# Minibinder substitutions against an Enterococcus flavodoxin-like domain-containing protein

Target sequence: MKTAIIYATKYGATKKVAEKLATMIPKATVLPLAFVHADVLEDYQNIIIGSPITAGMVDKELKAFVGNYQEKLKQHNVGLFLCGLQPEQASEVFVENFSAELLTHATVKAFVGGIYDPTQCSFFSKLVMKKVAGLTTYTNQLDEDKINEIAAQFS

Starting binder: DEDEEIEELLEFLFSIENPEELREIIESILEELESFQNSLEFENERSRRNAQRFIRMLRRRLRESQ

The two are predicted to dock like this:
């Protein structure tokens, strides 16, 4: 079975997760959302969709894509993953940004953590991260067990 | 865009549900922003304006969240 791993990304962590999943899932293709058209979904039996969480929301273009193609997505085996540094927000983000029908259909829905890279952040973002999370240096918080669980569903 | 970033940071901060935790974090951020603002050189006027804007928005949102 062929698998498409479709992602949006802001700082690269979601792309890294998509690429890691592709090394573990046979016949997997990594597709940035910008390159995805509706026809392309017909080439795959499995569709994995990943987004960063920004300000409590999934990527705007990815949310629009999922909403527009929800019925077509339900004809596939679907996995969803979210990247972020605040795991406590993940349940709410899933519920607020995906329909109940898609969430029920998806065989896996996972928060897989993220990466904090202060070299890519403004002074204000770094200050907020320092005060809220205590993070001041490069920090890899990817949840390898969750990533492996996603890959197992589609292997 | 710095304006969009500041809005995102505000939404993130004010998602903290515990009011004592929120106040302590915001006051700590304000203290550091005010120190940063006061130490800026003339050539960093853009950074000073952005810090002033963030300070004003933080204080307004904190008052409203009482």
């Amino acid at each position: 079975m062929k698998t498409a791993i479709i992602y949006a990304t802001k700082y690269g962590a979601t792309k890294k997760v998509a690429e890691k999943l592709a090394t573990m899932i046979p016949k997997a293709t990594v597709l940035p959302l910008a390159f995805v058209h509706a026809d392309v979904l017909e080439d795959y039996q499995n569709i994995i969709i990943g987004s960063p969480i920004t300000a409590g929301m999934v990527d705007k273009e990815l949310k629009a894509f999922v909403g527009n193609y929800q019925e077509k997505l339900k004809q596939h085996n679907v996995g969803l993953f979210l990247c972020g540094l605040q795991p406590e927000q993940a349940s709410e983000v899933f519920v607020e940004n995906f329909s109940a029908e898609l969430l029920t259909h998806a065989t896996v829905k996972a928060f897989v953590g993220g990466i904090y890279d202060p070299t890519q952040c403004s002074f204000f973002s770094k200050l907020v991260m320092k005060k809220v999370a205590g993070l001041t240096t490069y920090t890899n918080q990817l949840d390898e067990d969750k990533i492996n669980e996603i890959a197992a569903q589609f292997s | 865009d710095e304006d969009e970033e500041i809005e995102e940071l505000l939404e993130f901060l004010f998602s903290i549900e515990n009011p004592e935790e929120l106040r302590e974090i915001i006051e700590s951020i304000l203290e550091e922003l005010e120190s940063f603002q006061n130490s800026l050189e003339f050539e960093n006027e853009r950074s000073r304006r952005n810090a002033q804007r963030f300070i004003r928005m933080l204080r307004r949102r904190l008052r409203e969240s009482q």

Every structure and every effect on binding described here comes from computation, not from experiment.

## The binder's helices and target F123 to V132

The first candidate is E11->R + L13->F + E32->D + F36->M. In the starting binder, our initial reference, E11 grazes target A55, L13 meets V128, F36 meets F123, and E32 lies against L127 while forming salt bridges with K130 and K131. The candidate is predicted to bind much more weakly. The shorter D32 loses the bridge to K130, and binder F54 leaves target V128, though no single substitution can be blamed.

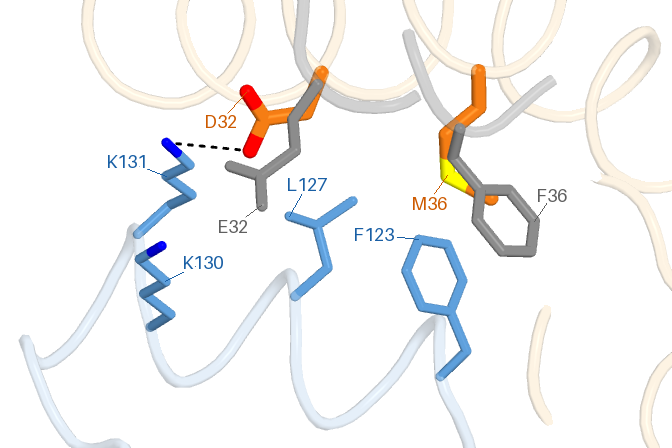
E32->D and F36->M near target F123, L127, K130 and K131, with old side chains gray, new ones orange and target residues blue. Dashes in these pictures mark polar contacts in a single prediction; only those that persist from model to model count as bonds in the text.

E11->N + L13->I + I25->L + F36->W revisits three of those positions and adds I25, which touches target V132. It ranks lower. L25 gains target K131, but I13 only skims V128, and binder I29 and F54 lose it. Thinner coverage of this valine may be the cost.

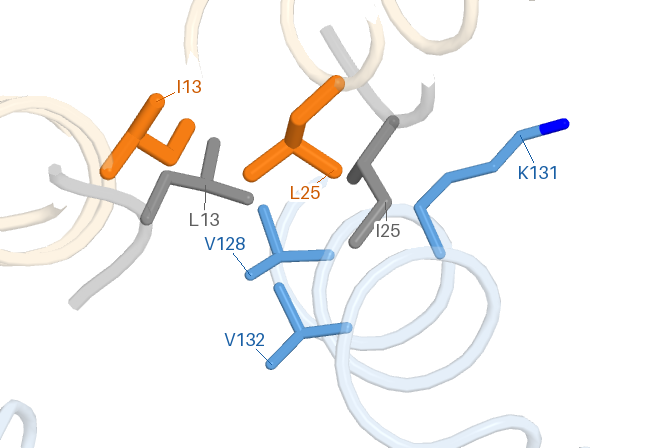
I25->L and L13->I beside target V128, K131 and V132.

Next is L9->V + I25->F + S47->L + A51->W. Binder L9 sits against target F124, S125 and V128, I25 against V132, and A51 against F124, which S47 brushes. By the model, this candidate is far less likely to bind, and it has no reliable placement. Shortening L9 could leave a gap, while the new rings could crowd the interface.

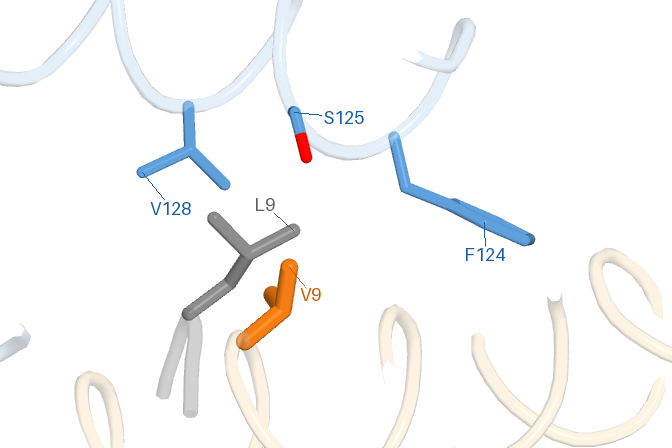
L9->V with target F124, S125 and V128.

L13->I + S47->M alters a contact with target V128 and a marginal one with F124. The pair ranks level with the reference, which stays. I13 holds V128 and M47 reaches F123 and F124, but binder I29 loses V128, perhaps offsetting the gain.

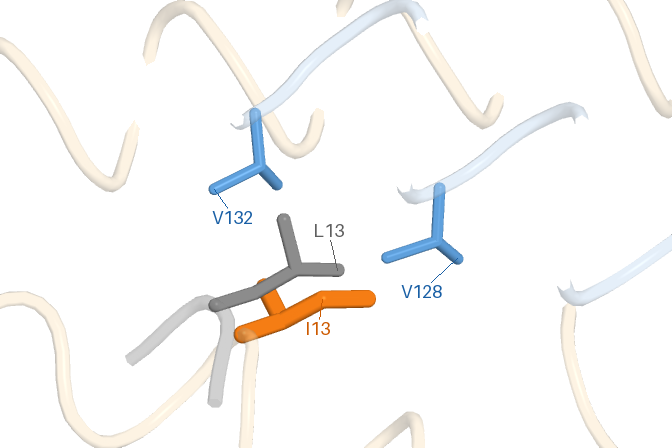
L13->I near target V128 and V132.

## The target's T54–A55 loop and the neighboring helical face

In E11->D + F12->I + E17->K + A51->T, the old F12 touches target Q86, V128 and V132, E11 grazes A55, A51 meets F124, and E17 has no stable partner. This candidate comes out ahead in the prediction and becomes the reference. I12 turns to target T54 and A55, D11 and T51 keep their predecessors' partners, and K17 just reaches E92. A compact side chain may suit the loop better than a ring, but the four substitutions share the credit.

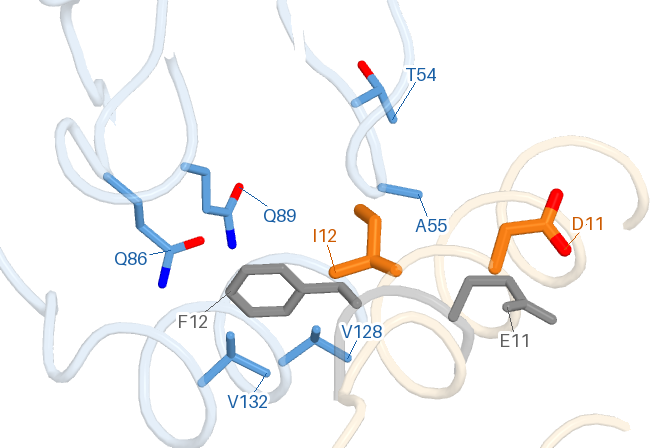
F12->I and E11->D among target T54, A55, Q86, Q89, V128 and V132.

S15->I + L33->I changes a serine without steady contacts and a leucine resting on target F124 and L127. The combination is predicted to be harmful. Although I15 gains A55 and I33 keeps both partners, binder E5 loses its hydrogen bond to target S125 and binder I6 leaves F124. The new branching may slightly misalign the helices.

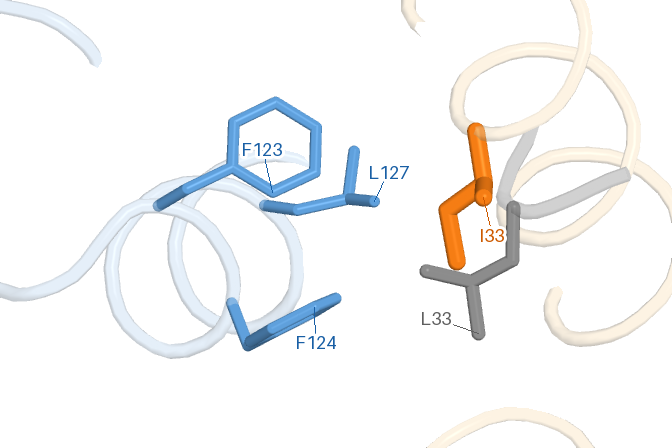
L33->I with target F123, F124 and L127.

E8->W + I12->W + L13->M + I29->L replaces a salt bridge to target K10 and contacts with T54 and A55 (I12), V128 (L13), and L127, V128 and K131 (I29). It falls far behind in the prediction. W8 takes over T54 and A55, W12 moves to Q86, M129 and V132, and neither M13 nor L29 holds V128. The added bulk apparently cannot repay these losses and the broken salt bridge.

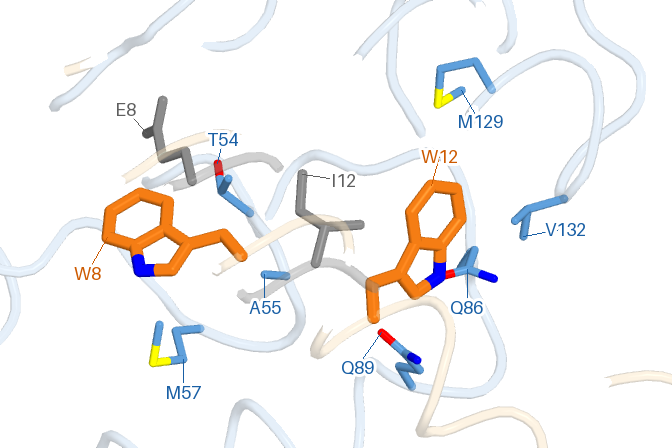
I12->W and E8->W amid target T54, A55, M57, Q86, Q89, M129 and V132.

## Target K130, K131 and the adjacent nonpolar patch

The next candidate is I12->V + I25->F + E32->I + L33->I. Binder I12 meets target T54 and A55, I25 skims K131 and V132, L33 covers F124 and L127, and E32 touches L127 and pairs with K130 and K131. It ranks far lower, and the model cannot settle on a complex. Removing the negative charge beside these lysines is one plausible cause.

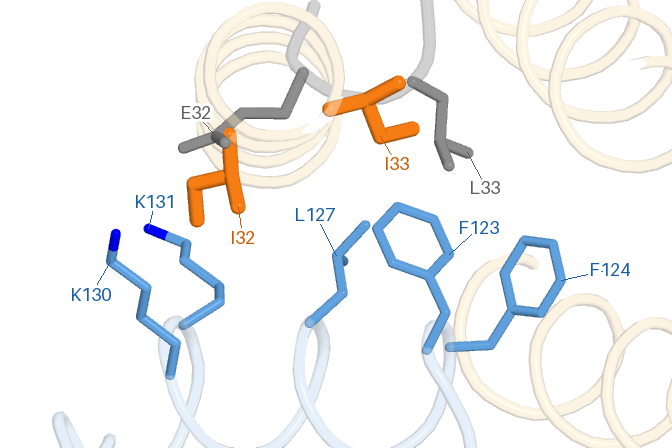
E32->I and L33->I facing target F123, F124, L127, K130 and K131.

With D11->E + L13->Y + F36->L + T51->S, the affected contacts are target A55 (lightly), V128, F123 and F124, respectively. Predicted binding is much weaker, with no dependable binding mode. Tyrosine may be too large beside V128, as phenylalanine may have been earlier.

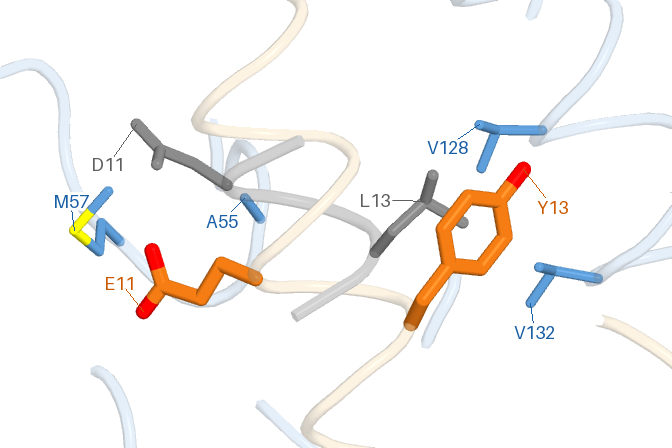
L13->Y and D11->E near target A55, M57, V128 and V132.

I29->N + F36->M changes the isoleucine against target L127, V128 and K131, and the ring against F123. The model finds binding far less likely and gives no trustworthy arrangement. Asparagine would put a polar amide among nonpolar surfaces, probably at a cost, though M36 may contribute.

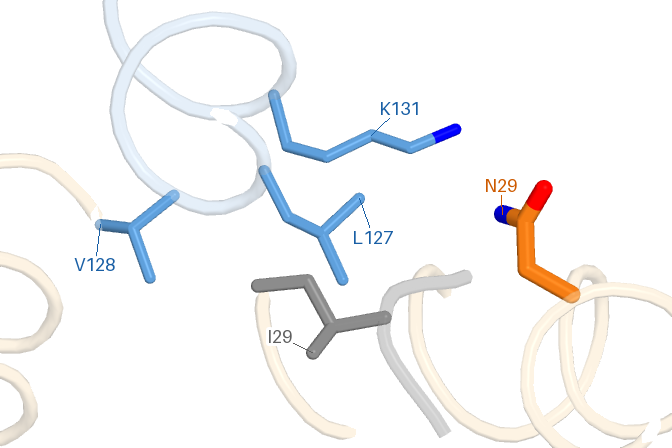
I29->N, laid onto the reference's pose, with target L127, V128 and K131.

## Target F124, V128 and V132

L13->I + S47->M returns, now on a reference where L13 touches target V128 and S47 has no steady partner. This time it is predicted to bind more tightly, and it becomes the reference. I13 keeps V128 and M47 reaches F124. Binder I12, I16 and I25 gain target V128, V132 and K131, respectively, although some contacts go, including the bridge from binder E32 to K130. The same pair made no clear difference before, so its value seems to depend on the surrounding substitutions.

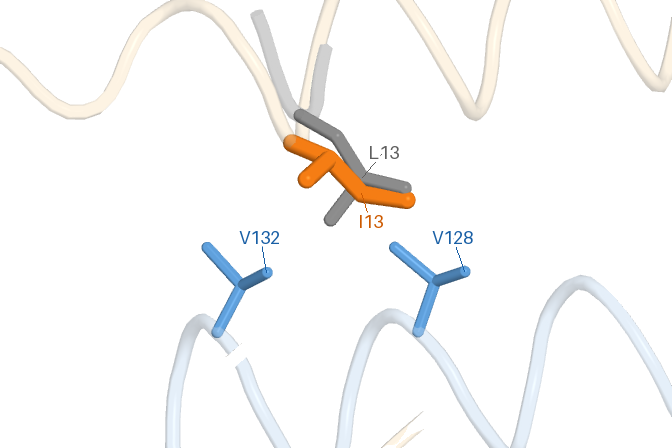
L13->I beside target V128 and V132.

I16->V + I25->V trims the side chains touching target V132 and K131. The pair is predicted to be harmless, and the reference is unchanged. V16 now only brushes V132, while V25 keeps K131, suggesting that both sites can spare a methyl group.

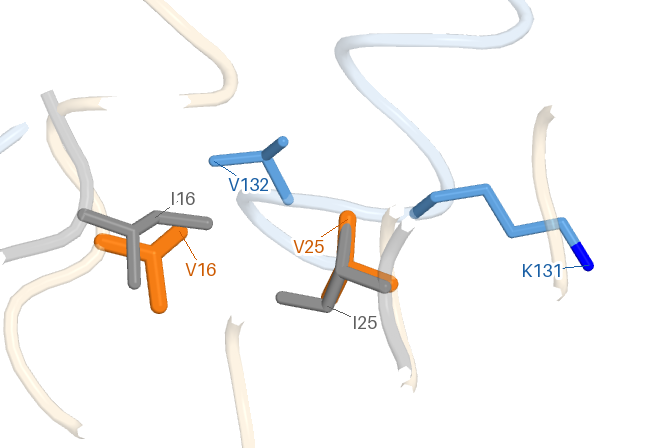
I25->V and I16->V near target K131 and V132.

E5->Q + I16->Y + L33->W + N50->W follows. Binder E5 hydrogen-bonds to target S122, I16 touches V132, L33 meets F124 and L127, and N50 meets F124. The candidate ranks much lower. The binder shifts and Q5 loses the hydrogen bond. Y16 reaches target L85, Q86, M129 and A133, W33 meets F123 and F124, and W50 meets S122 and S125. The rings probably find these partners by displacing a better fit.

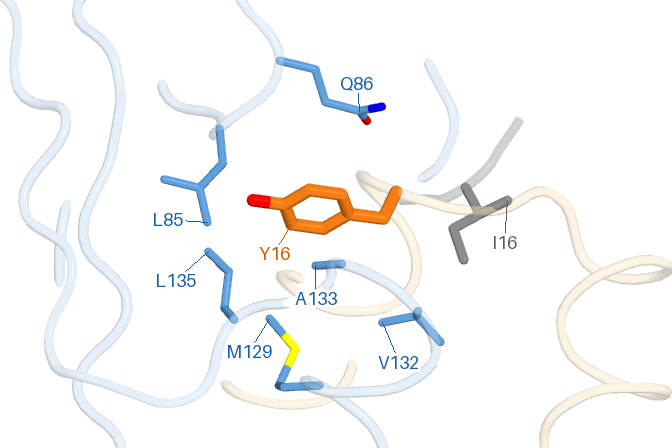
I16->Y, with the old binder laid onto the new pose, among target L85, Q86, M129, V132, A133 and L135.

## Target F123, F124 and the outlying lysines

L22->R + F36->V changes a residue without stable target contacts and the ring against target F123. The prediction is essentially unchanged, so neither is kept. R22 also finds no partner, while V36 still touches F123, now joined by binder M47. An aromatic at position 36 therefore seems dispensable in this reference.

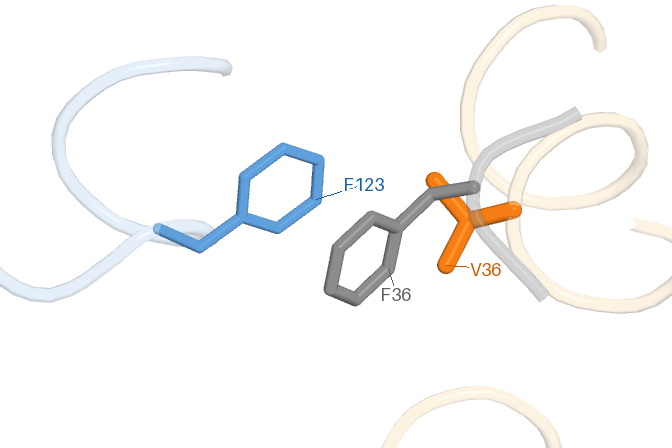
F36->V against target F123.

E5->D + E32->I + F36->M + F54->R involves the hydrogen bond to target S122, the salt bridge to K131, the F123 contact, and the F124 and V128 contacts, in that order. It is predicted to bind far more weakly and cannot be placed with confidence. Losing the salt bridge and bringing arginine to a nonpolar patch could both be costly.

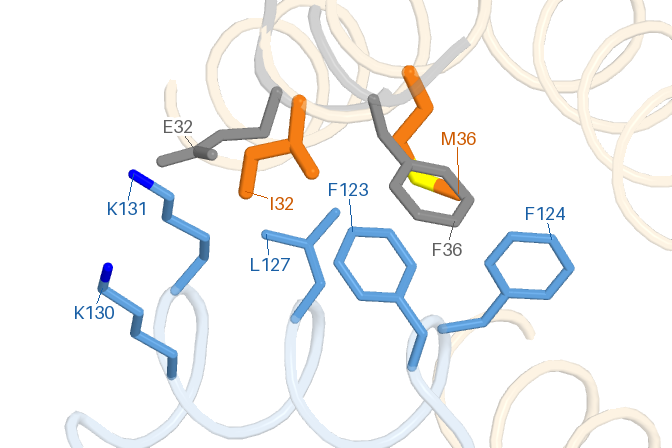
E32->I and F36->M, laid onto the reference's pose, with target F123, F124, L127, K130 and K131.

In I13->F + I25->T + L33->F + F54->L, the outgoing residues touch target V128 (I13), K131 (I25), F124 and L127 (L33), and F124 and V128 (F54). The candidate comes out far behind in the prediction, its position uncertain. Redistributing bulk may disrupt both the binder's core and its fit, but no contacts are available to check this.

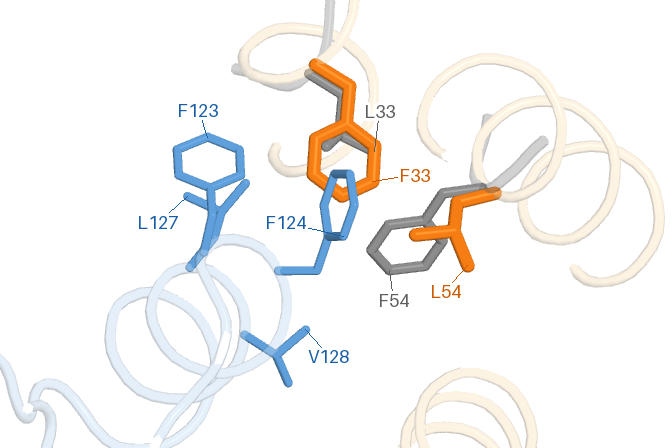
L33->F and F54->L near target F123, F124, L127 and V128.

E8->A + I25->V alters the salt-bridge partner of target K10 and a contact with K131. It ranks lower. A8 merely grazes target T54 and A55, while V25 keeps K131. Since I25->V was tolerated alongside I16->V, the lost salt bridge is the likelier cause.

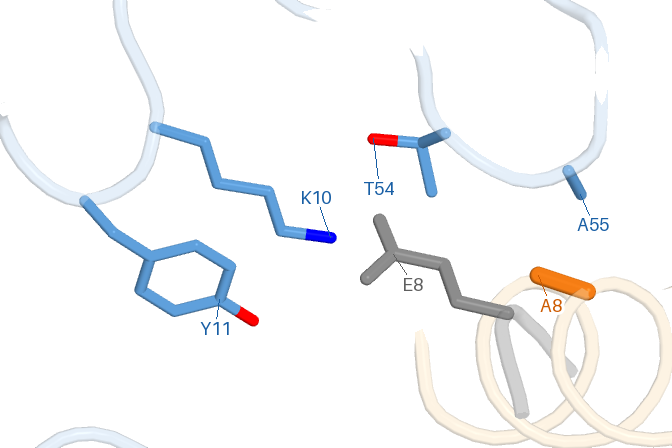
E8->A with target K10, Y11, T54 and A55.

## What the target asks of a binder

The best design carries E11->D + F12->I + L13->I + E17->K + S47->M + A51->T. It ranks above the start, and its modelled interface is confident.

Final binder: DEDEEIEELLDIIFSIKNPEELREIIESILEELESFQNSLEFENERMRRNTQRFIRMLRRRLRESQ

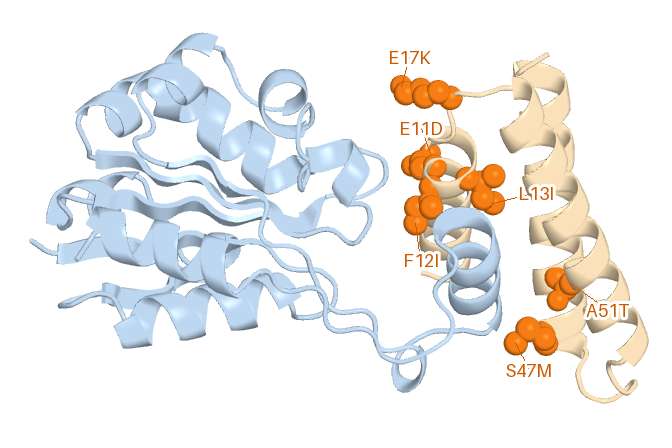
The whole final complex, with the target pale blue, the binder pale orange and side chains that differ from the start as orange spheres.

The predictions favor a close nonpolar fit over target F123, F124, L127, V128 and V132. Binder L9, L33 and F54 cover its center, with M47, N50 and T51 also surrounding F124. Positions 12 and 13 do best with isoleucine, reaching target V128 and, from position 12, T54 and V132. Positions 16, 25 and 36 appear to accept valine, while position 29, beside target K131, seems best left as isoleucine.

Around this patch, the predictions favor glutamates at binder positions 8 and 32, paired with target K10 and K131, and keeping the hydrogen bonds from binder E5 to S122 and S28 to K131. They disfavor candidates that remove those charges, put rings at 13, 25 or 33, or bring polar side chains to 29 or 54. Because substitutions always came in groups, each preference is an inference.